# Tuning a minibinder against the recombinase XerC

An arginine stands out at this site on XerC, a site-specific tyrosine recombinase from Burkholderiales. The starting binder uses it twice over: acidic residues pair with its charge while hydrophobic ones rest against it. All structures and binding effects here are computed, not measured.

Target sequence: MKPTDLSLHVTNFLTRYLAGQRNLSPNTIKAYRDVFTLVLRFGRDGRGIAVERLSLAYIDVAFVEAFLDHLAQERKCSIRTLNQRLAVLHAFFRYVQSEVPERMLQCQKIMRCRCGATSRCRWPTCPRTS

Starting binder: QEEEEEKFDIKDFEKLLDILIKDAKNDKDMTKEKRENELLFFYFIFLYFQEIAKEIAKEDEKEYKKLKKLAKKIKKFMNKLLKKRQ

In silico complex, binder last:
């Protein structure tokens, strides 16, 4: 079974982030790992997507929105924690944008996802033409 | 694709594994949920590692031997988390 492009890019992100002139603490690396693990769990348990099938294509704005809602509602994460975890996803998709130009639109939409003053993320819904 | 394989650094990957394995070993009172999370993440990166190892086995036996040692390290650690009796 071939790995998904998500596993490739997550692994390279974590290793290059360590090797690419950043001397990040082990605690920071573990915090990044924890966010990705929560994403994997949500994909499997919340969206019915086996880890072996969870590719980058599945991680769109709707997925990120539902993931953050899950963290807020089911895991009772504070707004501060939600924002910290969203920042990890922003950093990851900024990295993916540079590595996979064909996904630039997907990455830019995710990087515009924000958690506002409420316990849920605020994001552009559909384009305003509707 | 070839550039990604040339950019893959086995030392950086081993460093990442050591950080994550040490973290798990230091958690003396690991919950069942935490153990399941550890297994899930290691399985996820192991899928990618297996693909890299297959590609390198075609070209560089010496490098492949290093990857086999890492694969055994990963499998041994995952088996400890499963706490298999056999």

That arginine is target R33. The binder's helix 1 runs from target T11 and T15 to K30 and R33, while helix 2 stretches from target R41 past V51 to P3. Each candidate is compared with the parent, the best design so far, and its changes carry forward only if it ranks higher. Residues belong to the binder unless marked as the target's.

## 1. D12E + L47F

D12 on helix 1 grazes target T15 and A19, while L47 on helix 2 rests on target P3 and E52. The candidate ranks level with the parent. E12 settles on target T15 and F47 adds target M1 and K2, but Y48 loses its hydrogen bond to target N12, possibly offsetting the gains.

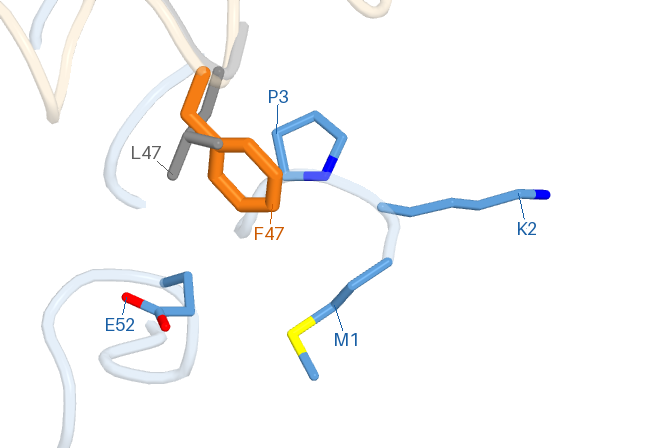
L47F beside target M1, K2, P3 and E52, with the old side chain gray, the new one orange and the target blue. Throughout, dashed lines are the polar contacts of just the one model drawn; a bond that most other predictions lack is treated as absent in the text.

## 2. E4Q + F8M

Both sit in the binder's opening loop, where E4 has no lasting contact and F8 brushes target N12. The ranking is essentially unchanged. Q4 stays free and M8 only skims target T11, N12 and T15, suggesting that neither contributes much.

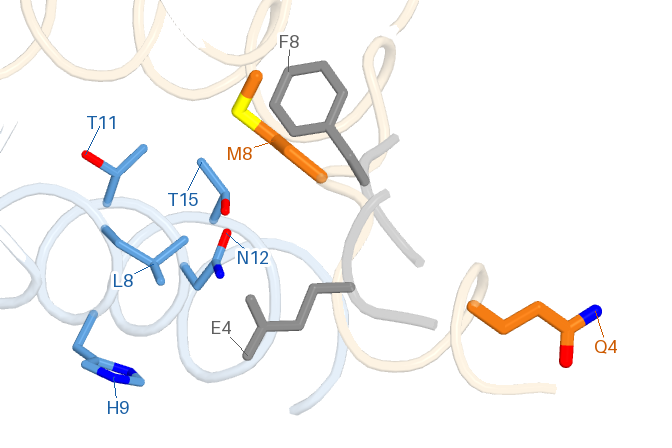
F8M and E4Q, shown with target L8, T11, N12 and T15.

## 3. K7Q + F41D

K7 is a loop residue with no steady partner, and F41 on helix 2 lies against target L14 and R33. This candidate ranks far lower, and no reliable bound arrangement emerges. The likelier cause is F41D: although an arginine is nearby, aspartate removes a broad nonpolar surface and would be costly to bury.

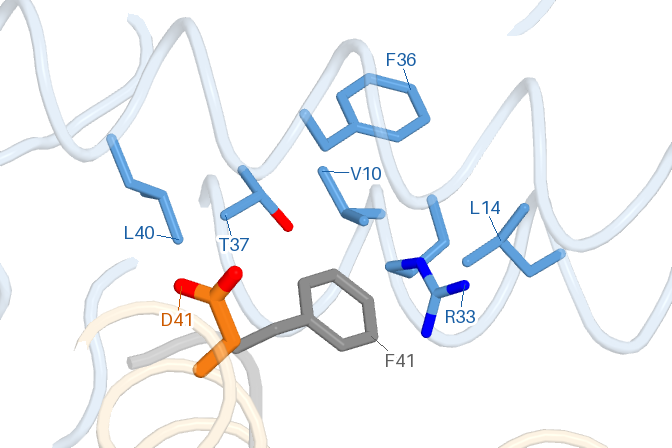
F41D laid onto the parent's pose, among target L14, R33, F36 and T37.

## 4. F44M + Y48W

On helix 2, F44 nestles among target L6, S7, V10, L40 and V51. Y48 covers target S7, L8 and T11 and hydrogen-bonds to target N12. The pair comes out about even. M44 keeps all its neighbors but target L6, and W48 retains the hydrogen bond. Flexible, hydrophobic methionine appears to be a workable substitute for the ring.

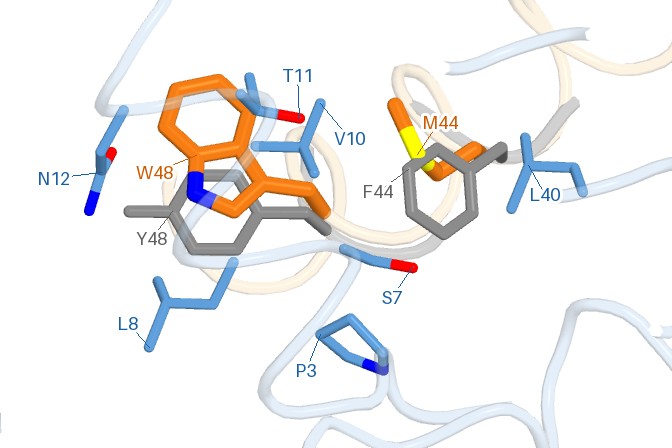
F44M and Y48W against target S7, L8, V10, T11, N12 and L40.

## 5. Y48E + F49Y

Y48 lies along the target's first helix, while neighboring F49 has no steady contact. The candidate comes out behind in the prediction. E48 keeps target S7 and L8 but loses target T11 and N12, and Y49 stays unengaged. A charged side chain probably suits this uncharged patch poorly.

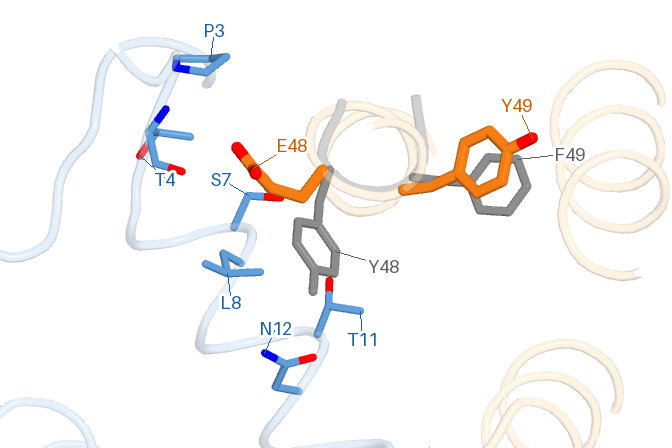
Y48E and F49Y, shown with target S7, L8, T11 and N12.

## 6. N37W + L40W

On helix 2, N37 touches target T37 and hydrogen-bonds to target R41, and the binder's L40 meets target L40, R41 and V51. The result is roughly a tie. W37 spreads to target L40, R44 and V51 but gives up the hydrogen bond, while W40 keeps only target V51. The extra bulk seems merely to redistribute contact.

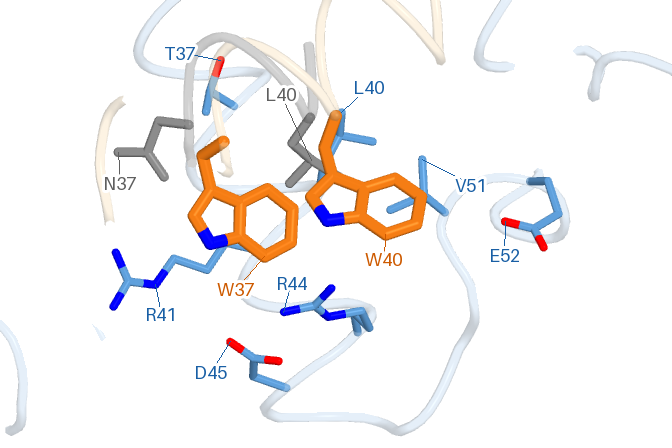
N37W and L40W near target T37, L40, R41, R44 and V51.

## 7. I19V + L20N

These helix 1 residues lean on target P26 and R33, respectively. The candidate ranks lower. V19 keeps its partner and N20 hydrogen-bonds to target R33, but D23 loses its salt bridge to that arginine. The new bond probably cannot replace both the salt bridge and leucine's nonpolar contact.

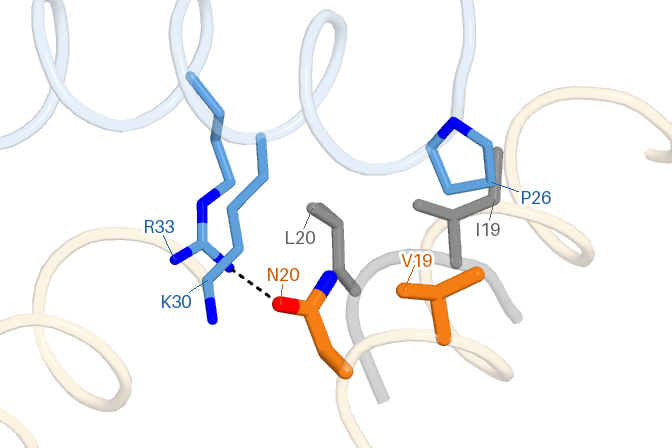
I19V and L20N facing target P26, K30 and R33.

## 8. E4W + Y43V

Loop residue E4 has no regular partner, whereas Y43 on helix 2 touches target V51 and hydrogen-bonds to target E52. The ranking holds about steady. W4 reaches target P3 and L8 as V43 leaves the interface. Either the tyrosine is dispensable or the tryptophan compensates.

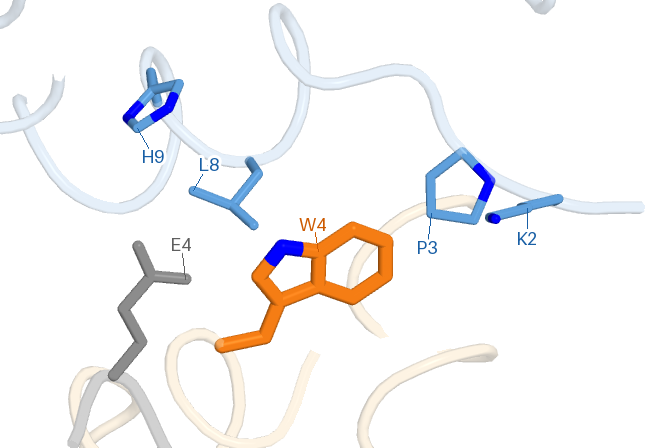
E4W beside target K2, P3, L8 and H9.

## 9. N37D + Y48Q

In the parent, N37 hydrogen-bonds to target R41 and Y48 to target N12. Neither design comes out clearly ahead. D37 forms a salt bridge with target R41, and Q48 keeps tyrosine's packing partners while bonding to the backbone of target L8. These look like comparable polar interactions traded for one another.

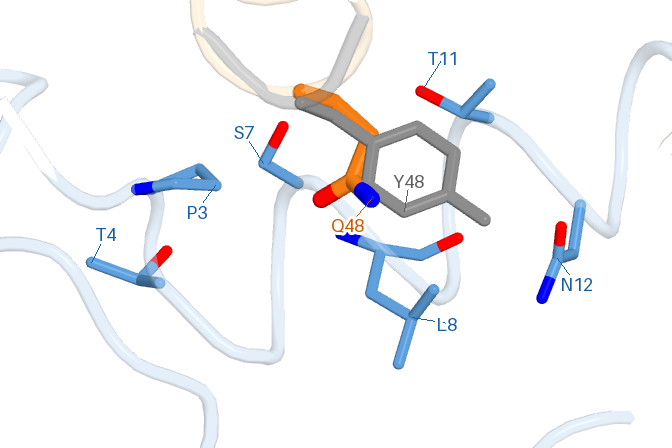
Y48Q among target P3, S7, L8 and T11.

## 10. F13M + K34R

F13 on helix 1 rests on target T11 and T15, and K34 on helix 2 has no lasting contact. The candidate ranks higher and becomes the parent. M13 only grazes target T15, while R34 sits near the like charge of target R33. These contacts do not explain the gain, and neither change can be credited alone.

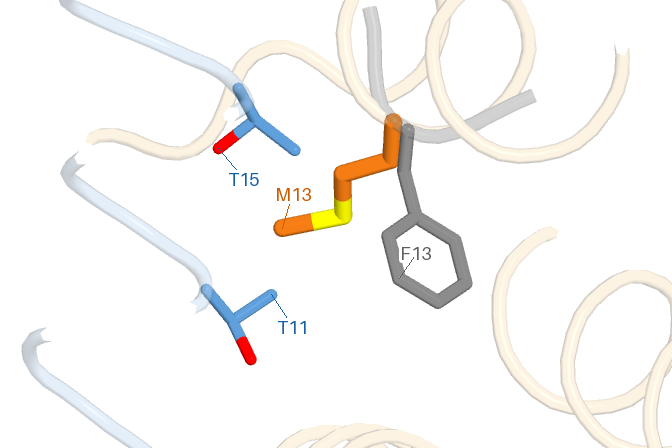
F13M next to target T11 and T15.

## 11. L16S + F41E

In the new parent, L16 on helix 1 contacts target L14 and T15, and F41 leans on target R33. The candidate falls far behind in the prediction, with no dependable placement on the target. Making both residues polar probably strips away the hydrophobic center of the interface.

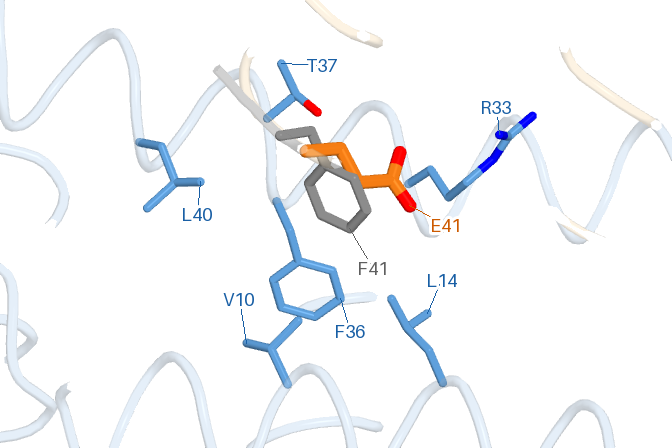
F41E, shown with target V10, L14, R33 and F36.

## 12. D12N + L20Y

D12 now rests on target T15, and L20 on target R33. This pair ranks lower. Yet contacts grow: N12 hydrogen-bonds to the backbone of target T15, and Y20 to that of target I29 while also reaching target K30. Tyrosine may fit less comfortably than leucine, but the contacts give no clear reason.

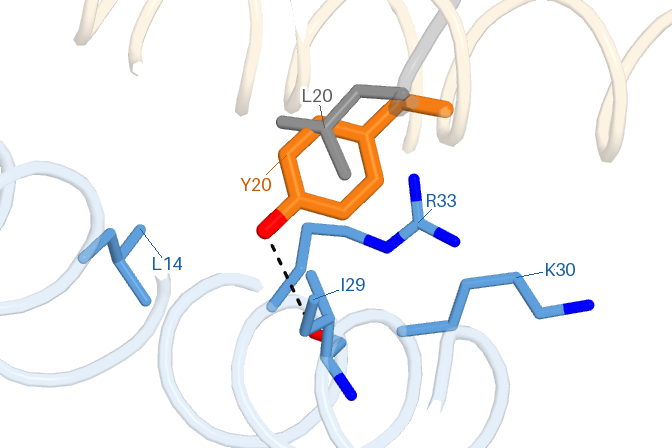
L20Y among target L14, I29, K30 and R33.

## 13. F41D + Y48W

F41 lies against target R33, and Y48 spans target S7, L8, T11 and N12. The candidate ranks far below the parent and cannot be placed with confidence. Since Y48W is tolerated in candidate 4, suspicion falls on the aspartate.

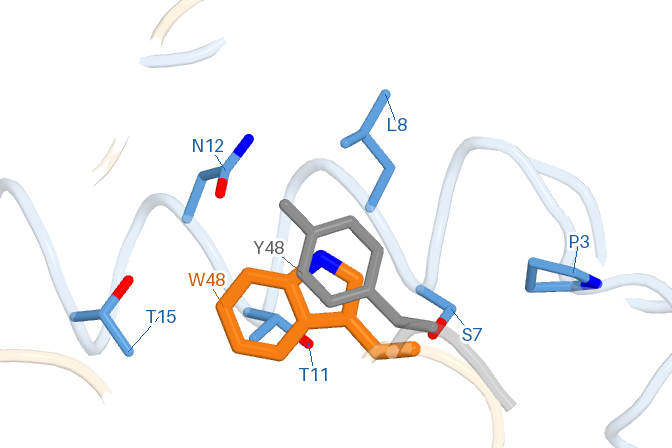
Y48W laid onto the parent's pose, near target S7, L8, T11 and N12.

## 14. K15L + E33T

K15 on helix 1 has no steady partner, while E33 on helix 2 forms salt bridges with target R41 and R75. The candidate ranks about the same. L15 stays free, and T33 loses both bridges, only brushing target R41. Those ion pairs may be worth little, as is common where water competes for the charges.

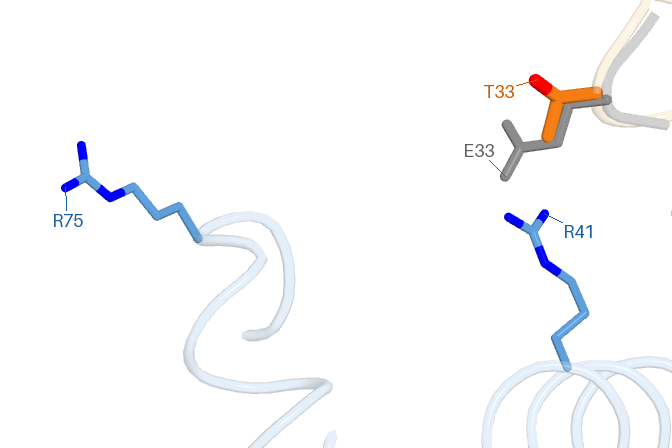
E33T facing target R41 and R75.

## 15. F41D + L47I

F41 contacts target R33, and L47 touches target M1, P3 and E52. The prediction puts this candidate far behind, without a trustworthy bound structure. An acid at position 41 gives this result whatever change accompanies it, making it the likely cause.

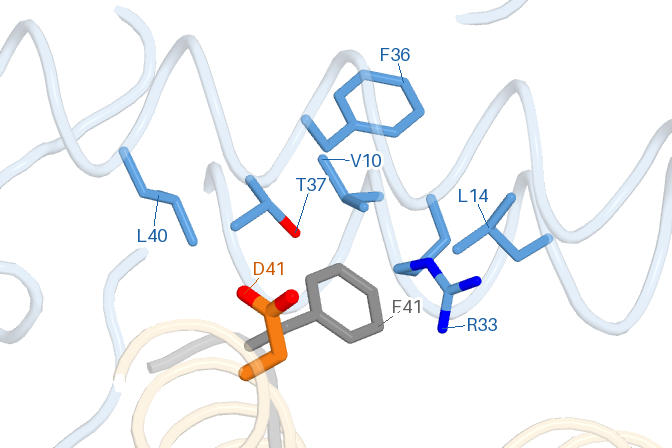
F41D overlaid on the parent's pose, with target L14, R33, F36 and L40.

## 16. F44A + L47I

F44 fills the patch formed by target L6, S7, V10, L40 and V51, with L47 nearby on target M1, P3 and E52. The candidate ranks much lower. A44 hardly reaches the surface, and I47 keeps only target P3. An unfilled hydrophobic patch is the probable cost, though L47I may contribute.

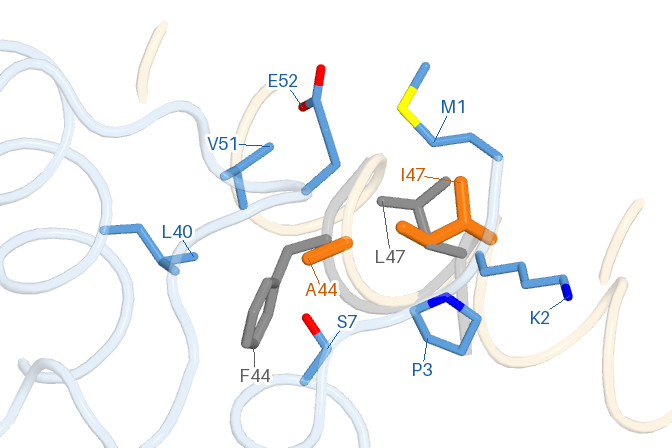
F44A and L47I, shown with target P3, S7, L40, V51 and E52.

## 17. L20F + F44L

L20 rests on target R33, and F44 occupies the patch around target V10 and L40. The pair comes out far behind. F20 adds target L14 and I29, while L44 loses target L6. The tolerated M44 has the same partners as L44, so that loss is not a sufficient explanation. Leucine's branched shape, a ring at position 20, or both may fit badly.

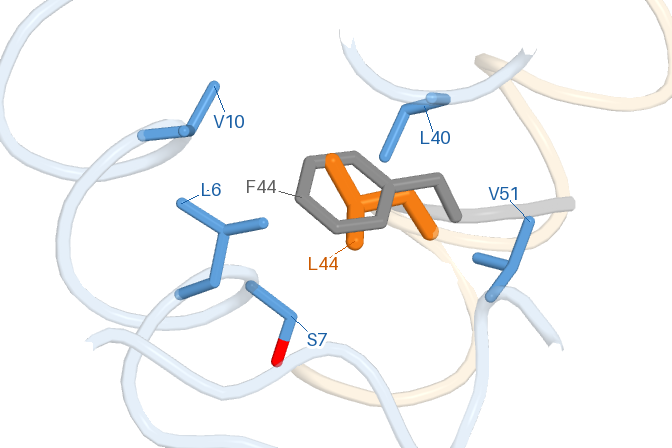
F44L among target L6, S7, V10, L40 and V51.

## 18. D12P + Y48Q

D12 touches target T15, while Y48 covers target S7, L8 and T11 and bonds to target N12. The candidate comes out ahead, and both changes are kept. P12 contacts target T15, L18 and A19, and Q48 hydrogen-bonds to target S7 and the backbone of target L8. Proline often suits the start of a helix and plausibly adds useful nonpolar contact here. Y48Q brings no net gain in candidate 9, which hints at P12, but neither change is tested alone.

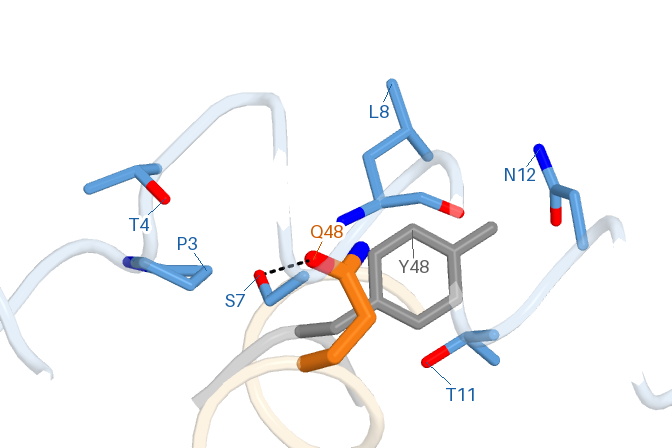
Y48Q beside target S7, L8, T11 and N12.

## The resulting design

Candidate 18 is the overall best. It carries D12P + F13M + K34R + Y48Q, ranks far higher than the start and has a confidently predicted interface.

Final binder: QEEEEEKFDIKPMEKLLDILIKDAKNDKDMTKERRENELLFFYFIFLQFQEIAKEIAKEDEKEYKKLKKLAKKIKKFMNKLLKKRQ

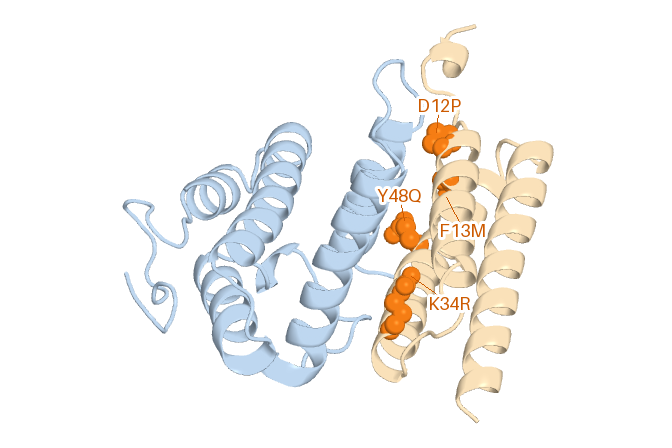
The whole final complex, with the target pale blue, the binder pale orange and the side chains that differ from the start as orange spheres.

## What this target wants from a binder

The predictions favor a hydrophobic core built around F41, against target R33, and F44, in the patch of target L6, V10, L40 and V51. Methionine appears acceptable at 44. On helix 1 they favor keeping L16 on target L14 and T15, and L20 on target R33, where D23 and E38 supply salt bridges.

Toward the edges, the favored pairs are M13 with R34, and P12 with Q48. Position 48 seems to suit an uncharged side chain that can both pack and hydrogen-bond, such as glutamine, tyrosine or tryptophan. Positions 33, 37, 40 and 43 look more forgiving.

Because the changes come in pairs, what to avoid is inferred: above all an acid at 41, and also alanine or leucine at 44, glutamate at 48, and asparagine or an aromatic ring at 20. Extra contacts alone do not reliably improve predicted binding.